# Side-chain substitutions in a minibinder against a glyoxalase-like protein

The target was a glyoxalase-like domain-containing protein from Lachnospiraceae, and the sequence used may represent only one of its domains.

Target sequence: MYEYEEECLEVFLKKQAQILGRVEFTTKEEADAFLSDCMACVCENLEEVREYLEEAGMDAYGMSDTELLSQSELFALSGGRFLVVEG

Starting sequence of the 70-residue minibinder: NDAVRDYAESSIRFVATSPIEPSQIDLRRVLLRVGGRILRANAAGDEELTADLVRRHRARLAVFIRQTND

Here is the predicted structure of the unmutated complex.
Amino acid sequence: MYEYEEECLEVFLKKQAQILGRVEFTTKEEADAFLSDCMACVCENLEEVREYLEEAGMDAYGMSDTELLSQSELFALSGGRFLVVEG
Amino acid sequence: NDAVRDYAESSIRFVATSPIEPSQIDLRRVLLRVGGRILRANAAGDEELTADLVRRHRARLAVFIRQTND
């Protein structure tokens, strides 16, 4: 059983080049292991994203919503949620 | 922890001085940020955060090294 929702794995597999520069992972097992090692977080809304990234060392409070939405660490999920793959 | 400090400093130097392709800009940025977080957490004596950050950093560093050897 995966640590992350199927949607998280599917979205990351599709869009991973956004943060990794190219496709590195092709299976859900690989994606789940990588996201788990990165301790990737599912945020319920953009303000949770802002708080999470601030704690991770980004000046997220200094970003407009548009700037925050453009960050390579964010992967949009259903329901207005985000998978945040930060360092 | 001196070993963790040495790891983070060495990785920052390696990542910062490696030639990269434009597609690797974000991966490098994240690696440098996490490297700095390791140094700060380690200096603060926050053992749990330091271990978490090292785990996260290793995962990304392995990807970066693989791409560099490509």

The target site combined hydrophobic residues (I19, L20, F34, C38) with acidic ones (E24, D37, E73, E86), spread over helices and loops. The binder faced it with helices 2 and 3. Nothing was measured: all structures were computed, and all statements about binding were inferred from them. Each design was made from, and compared with, the best one so far, called the parent.

## Contacts with the target's loops

The first design carried Q67I, and its predicted binding was worse than the parent's. In helix 3, binder Q67 had hydrogen-bonded to target E24 and the backbone of target L20. Isoleucine has no polar side-chain group and retained only contact with target R22, so the lost bonds probably explained the decline.

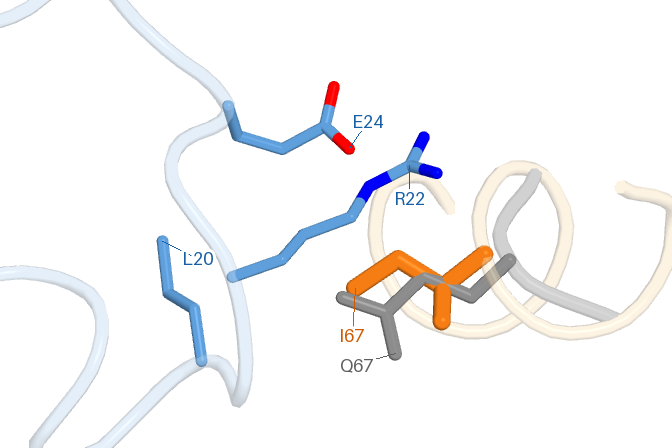
Q67I beside target L20, R22 and E24, with the old side chain in gray, the new one in orange and target residues in blue. Dashes in these pictures mark polar contacts in a single prediction; a bond that most other predictions lack is treated as absent in the text.

The binder next received V30R, and the predicted outcome was a large decline. In helix 2, valine had only grazed the target, whereas arginine formed a salt bridge with target E73. However, binder R29 lost its own bridge to E73, and binder D26 lost its hydrogen bond to target S72. The long side chain seemed to displace existing interactions.

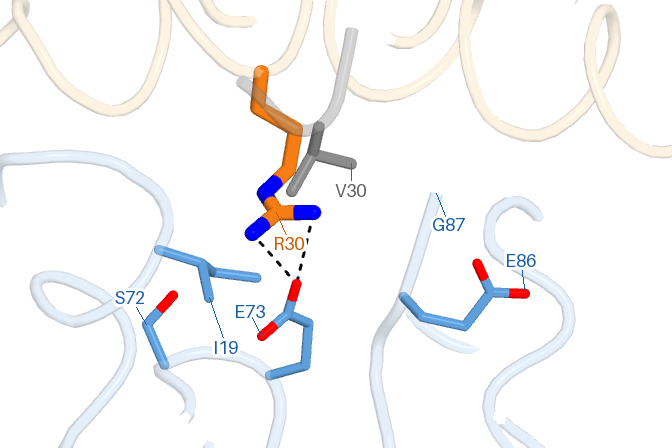
V30R with target I19, S72, E73, E86 and G87.

Carrying L27A/D70N, the modelled complex appeared less stable than the parent. Position 27 in helix 2 lay in faint contact with target I19 and L20 both before and after. At the binder's C-terminus, neutral asparagine gave up the salt bridge to target R22. The two effects could not be separated.

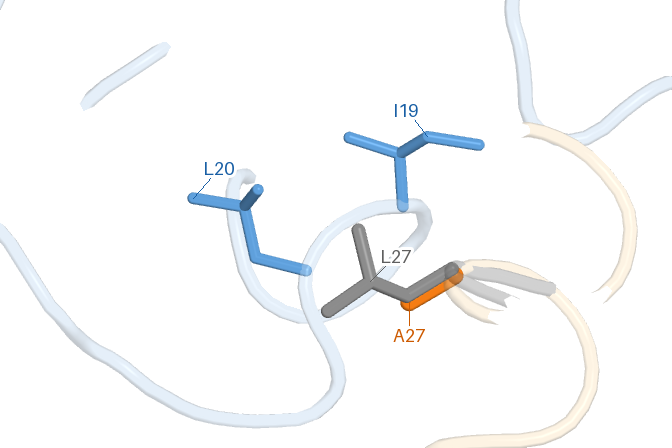
L27A near target I19 and L20.

## The surface around target F34 and C38

For R60T/Q67M, the prediction was weaker binding. Binder R60, in helix 3, had touched target C38 and hydrogen-bonded to the backbone of target V85 and E86; threonine reached only E86. Methionine lay against target L20 and R22 but, like isoleucine earlier, lacked the glutamine's hydrogen bonds, a plausible source of the loss.

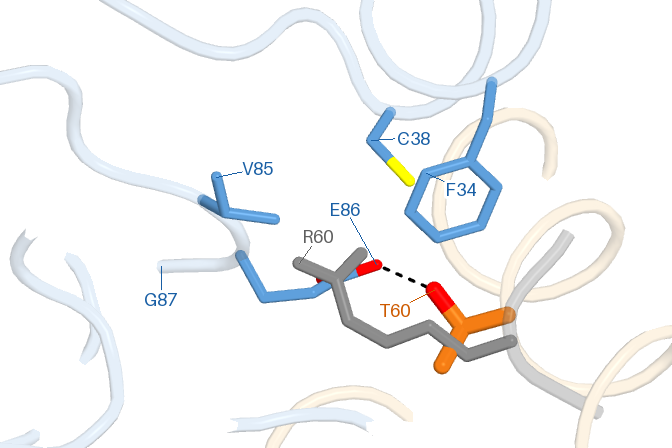
R60T among target F34, C38, V85, E86 and G87.

R60S was then made alone, and the predicted result was an improvement, so this design became the parent. Serine surrendered the arginine's hydrogen bonds and merely brushed target F34 and C38. No new contact explained the gain, although holding a charged group beside hydrophobic residues may have cost more than those bonds returned.

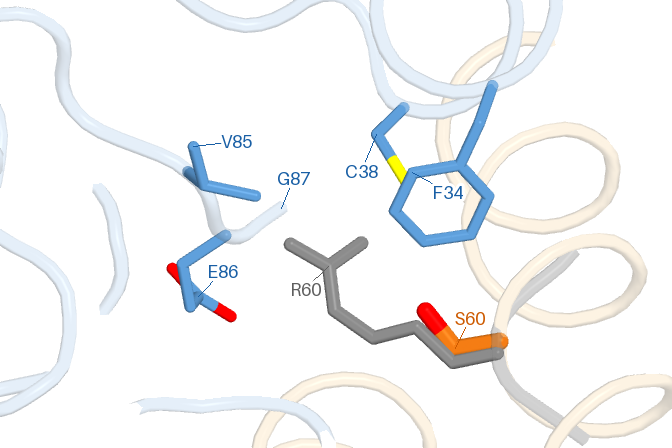
R60S among target F34, C38, V85, E86 and G87.

With V30T/S60F, the computed complex appeared more stable than the parent, and both substitutions were carried forward. Threonine kept the valine's contact with target E86 but lost that with I19. The phenylalanine ring reached target I19, L20, F34, C38 and E86, a surface that serine had left largely uncovered. This hydrophobic packing was the likelier cause, though neither substitution was tested alone.

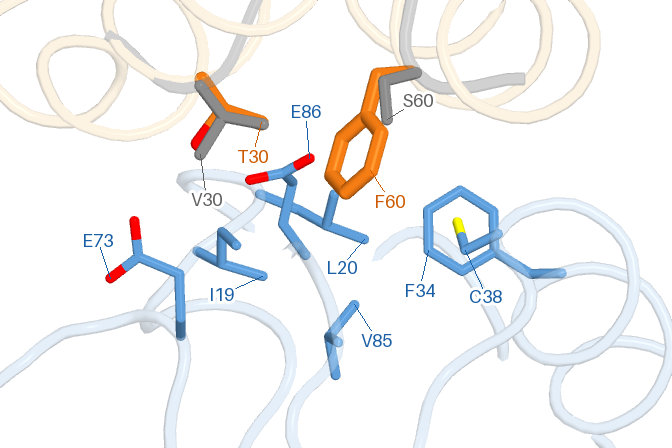
V30T/S60F with target I19, L20, F34, C38, E73, V85 and E86.

## The rim of the interface

S23P/R40E was predicted to bind less well. Both positions lay in helix 2. Proline touched target G21 as serine had, and position 40 made no lasting contact with either charge. Binder V63 lost touch with target L20, but the contacts explained little; backbone stiffening or added negative charge near an acidic target might have contributed.

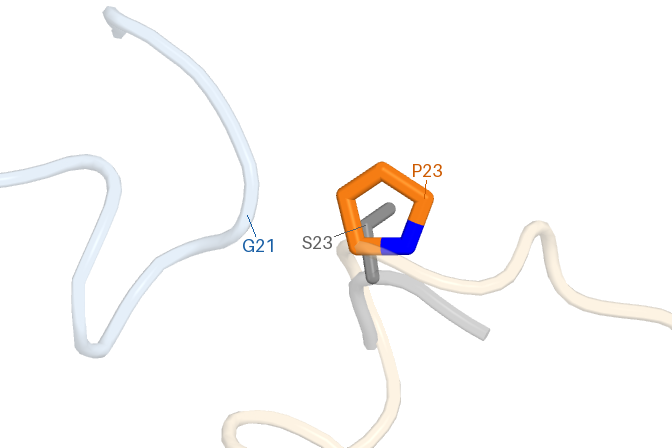
S23P beside target G21.

The next substitutions were R55Q/D70N, which left predicted binding about unchanged and were not kept. In helix 3, glutamine exchanged the arginine's salt bridge to target D37 and backbone bond to target S36 for a hydrogen bond to the D37 backbone and contact with target M39. Binder N70 again lacked the bridge to target R22. Neither bridge therefore seemed indispensable.

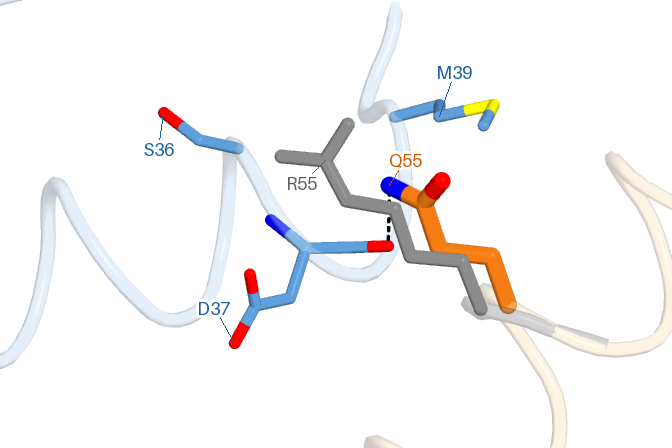
R55Q with target S36, D37 and M39.

Bearing L27V, the modelled complex appeared far less stable than the parent. Valine still touched target L20, but the main-chain hydrogen bond between binder position 27 and target I19 disappeared. Binder S23 and D26 also lost packing against target G21 and S72, respectively. The shorter, β-branched side chain may have changed how this end of helix 2 sat.

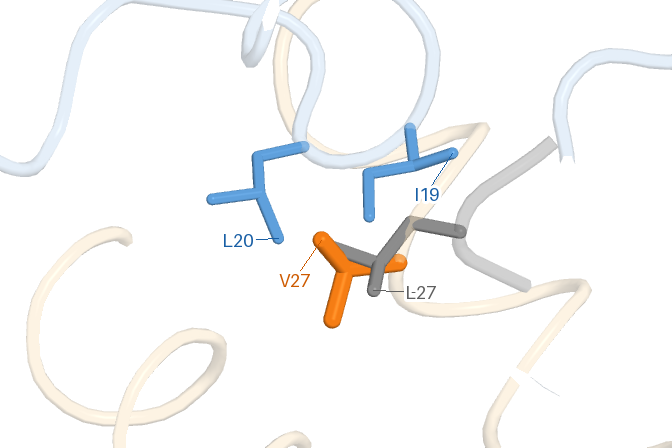
L27V beside target I19 and L20.

## The middle of helix 3

For R56S/F60W, the prediction was stronger binding, and this design became the parent. Tryptophan kept the phenylalanine's contacts and extended to target V85 and G87. Serine preserved contact with target C38 and a hydrogen bond to the G87 backbone, but lost the salt bridge to target E86. Binder R33 took over that bridge, leaving target E73. The larger ring and the rearranged charges could both have helped.

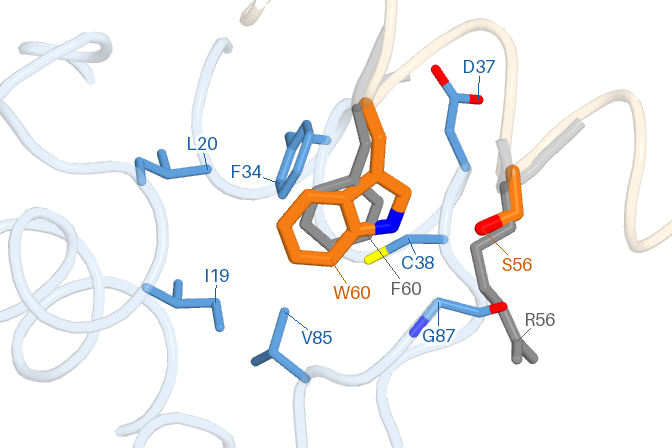
R56S/F60W with target I19, L20, F34, D37, C38, V85 and G87.

The binder was then given W60F/V63I, with no appreciable change in predicted binding, and the parent was retained. Phenylalanine lost the tryptophan's contacts with target I19, V85 and E86, while isoleucine added target L20 and F34 to those of valine. Extra bulk one helical turn away may have compensated for the smaller ring.

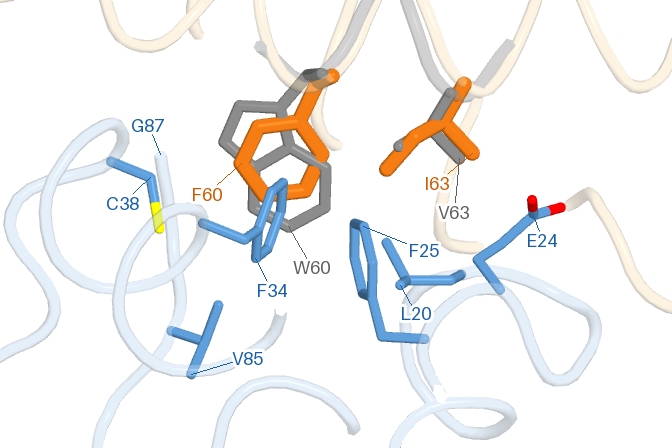
W60F/V63I with target L20, E24, F25, F34, C38, V85 and G87.

## The charged flanks and the contact with target I19 and L20

Carrying R33L/R37Y, the complex was predicted to be far less stable than the parent, and the binder could not be placed reliably. In the parent's helix 2, R33 had bridged to target E86 and hydrogen-bonded to the backbone of target A56 and E86, while R37 rested against A56. Leucine could make none of those bonds, a plausible cause, although the bulky tyrosine may have shared the blame.

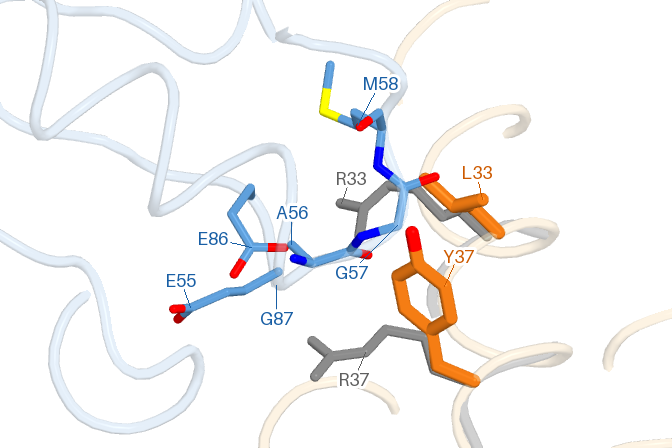
R33L/R37Y superimposed on the parent's pose, with target E55, A56, G57, M58, E86 and G87.

R37E/R66E was also predicted to bind far worse, again without a trustworthy binding geometry. Binder R37 had touched target A56, and binder R66, in helix 3, had formed a salt bridge with target E24 despite the nearby positive charge of target R22. Two charge reversals facing an acidic surface probably introduced repulsion, but their separate costs were unknown.

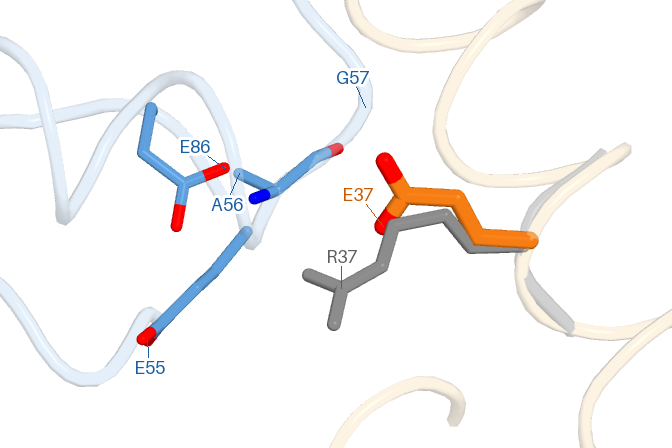
R37E superimposed on the parent's pose, with target E55, A56, G57 and E86.

The substitutions L27F/R55M followed, and the predicted outcome was a decline. Phenylalanine kept the main-chain bond to target I19 and touched target L20. Methionine lost the hydrogen bonds to target S36 and the bridge to D37 and, unlike glutamine earlier, offered no polar replacement. That loss may have mattered, though the ring could also have fitted poorly.

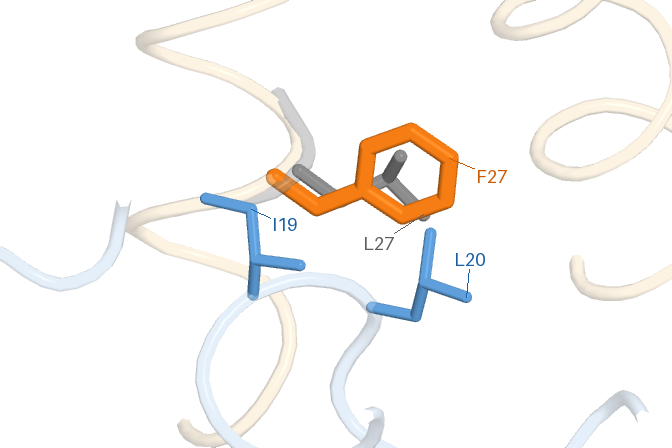
L27F beside target I19 and L20.

With R55E/S56L, the modelled complex appeared far less stable than the parent. Glutamate put a negative charge beside target D37, where arginine had formed a salt bridge. Leucine touched target C38 and G87 but lost the serine's hydrogen bond, while binder R33 lost its backbone bond to target E86 and binder W60 its contact with G87. Repulsion and crowding were both plausible.

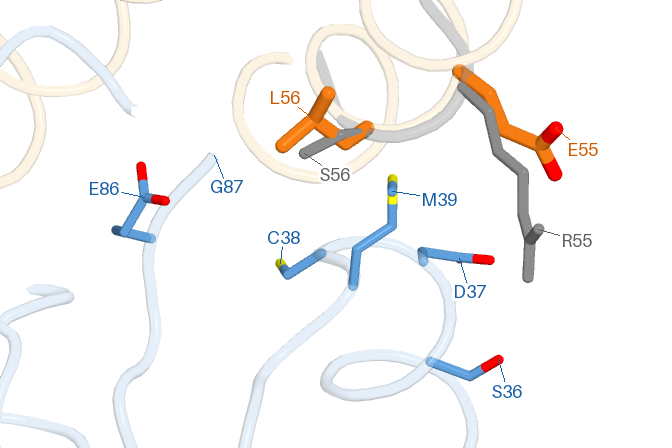
R55E/S56L with target S36, D37, C38, M39, E86 and G87.

For L27K, the prediction was much weaker binding. Lysine touched target L20 and hydrogen-bonded to its backbone, but the main-chain bond to target I19 was lost. As with valine, binder S23 and D26 lost packing against target G21 and S72, again suggesting that leucine helped to seat helix 2.

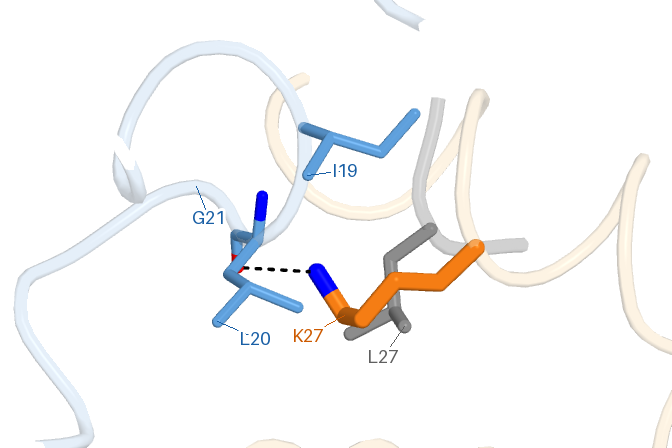
L27K with target I19, L20 and G21.

D26S/R37D was introduced next; predicted binding stayed about the same, and the parent stood. In helix 2, serine preserved the aspartate's contact with target I19 and hydrogen bond to target S72. Binder D37 made no steady contact, and binder R33 lost its bond to the target A56 backbone. Tolerance of an acid at position 37 suggested that R66E had mattered more in the earlier double reversal, although aspartate is shorter than glutamate.

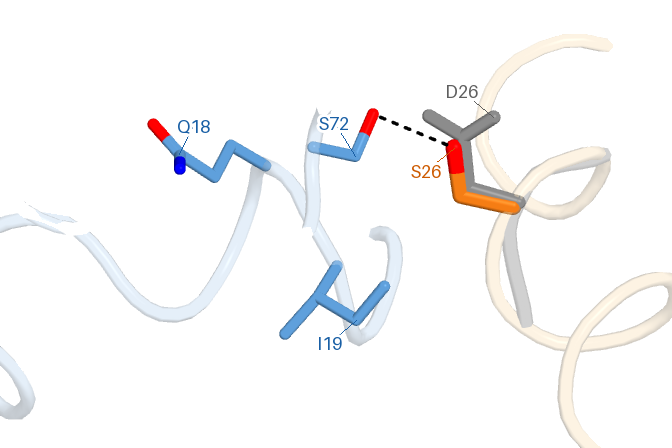
D26S with target Q18, I19 and S72.

Carrying S56R/A62P, the computed complex appeared less stable than the parent. The restored arginine added contacts with target M39 and G87 and a bond to the C38 backbone, but binder R33 lost packing and backbone bonding at target E86 and bridged to E73 again. Position 62 made no persistent contact with either side chain, yet proline within helix 3 could have distorted it, so the arginine could not be blamed alone.

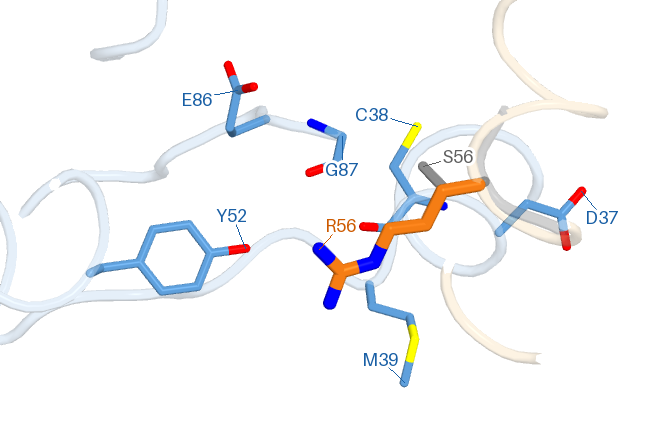
S56R with target D37, C38, M39, Y52, E86 and G87.

L27W/R37K was predicted to bind far worse. Tryptophan exchanged the main-chain bond to target I19 for contact and a hydrogen bond with L20. Lysine gained a salt bridge to target E86 and bonds to the backbone of target A56 and G87, while binder R33 lost its backbone bonds to A56 and E86. Competition with R33 and a poor fit at position 27 could each have contributed.

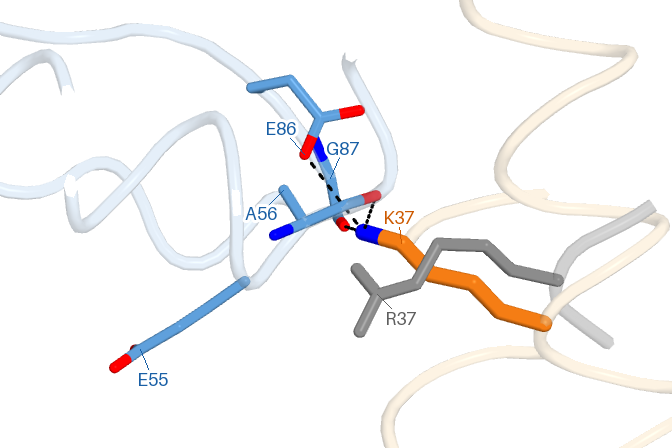
R37K with target E55, A56, E86 and G87.

## What the target asked of a binder

The best design overall was the one produced by R56S/F60W, which differed from the start by V30T/R56S/R60W. Its modelled interface was confident, and its predicted binding was far better than that of the starting design.

Final sequence: NDAVRDYAESSIRFVATSPIEPSQIDLRRTLLRVGGRILRANAAGDEELTADLVRSHRAWLAVFIRQTND

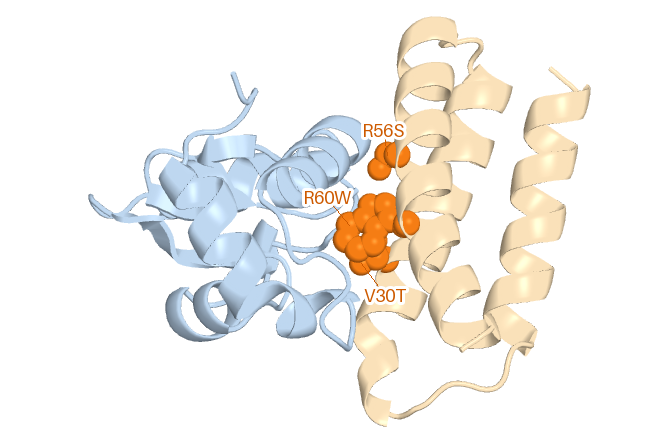
The whole final complex, with the target in pale blue, the binder in pale orange and the side chains that differ from the start as orange spheres.

The predictions favored an aromatic residue at binder position 60, covering target I19, L20, F34 and C38: tryptophan, or phenylalanine with isoleucine at 63. They favored leucine at 27, where every design with a replacement fared worse, and compact side chains at 30 and 56, although threonine and serine were adopted only alongside other substitutions.

Around this core, the models favored glutamine at binder position 67 for hydrogen bonding to target L20 and E24, and arginine or glutamine at 55 beside target D37. Binder R33 facing target E86 and binder R66 facing target E24 seemed worth keeping, on evidence from paired substitutions only. Positions 26, 37 and 70 appeared more tolerant.

The predictions disfavored designs with acids facing target D37 or E24, with prolines in the binding helices, or with long basic side chains that gained a salt bridge at the expense of a neighbor's interactions.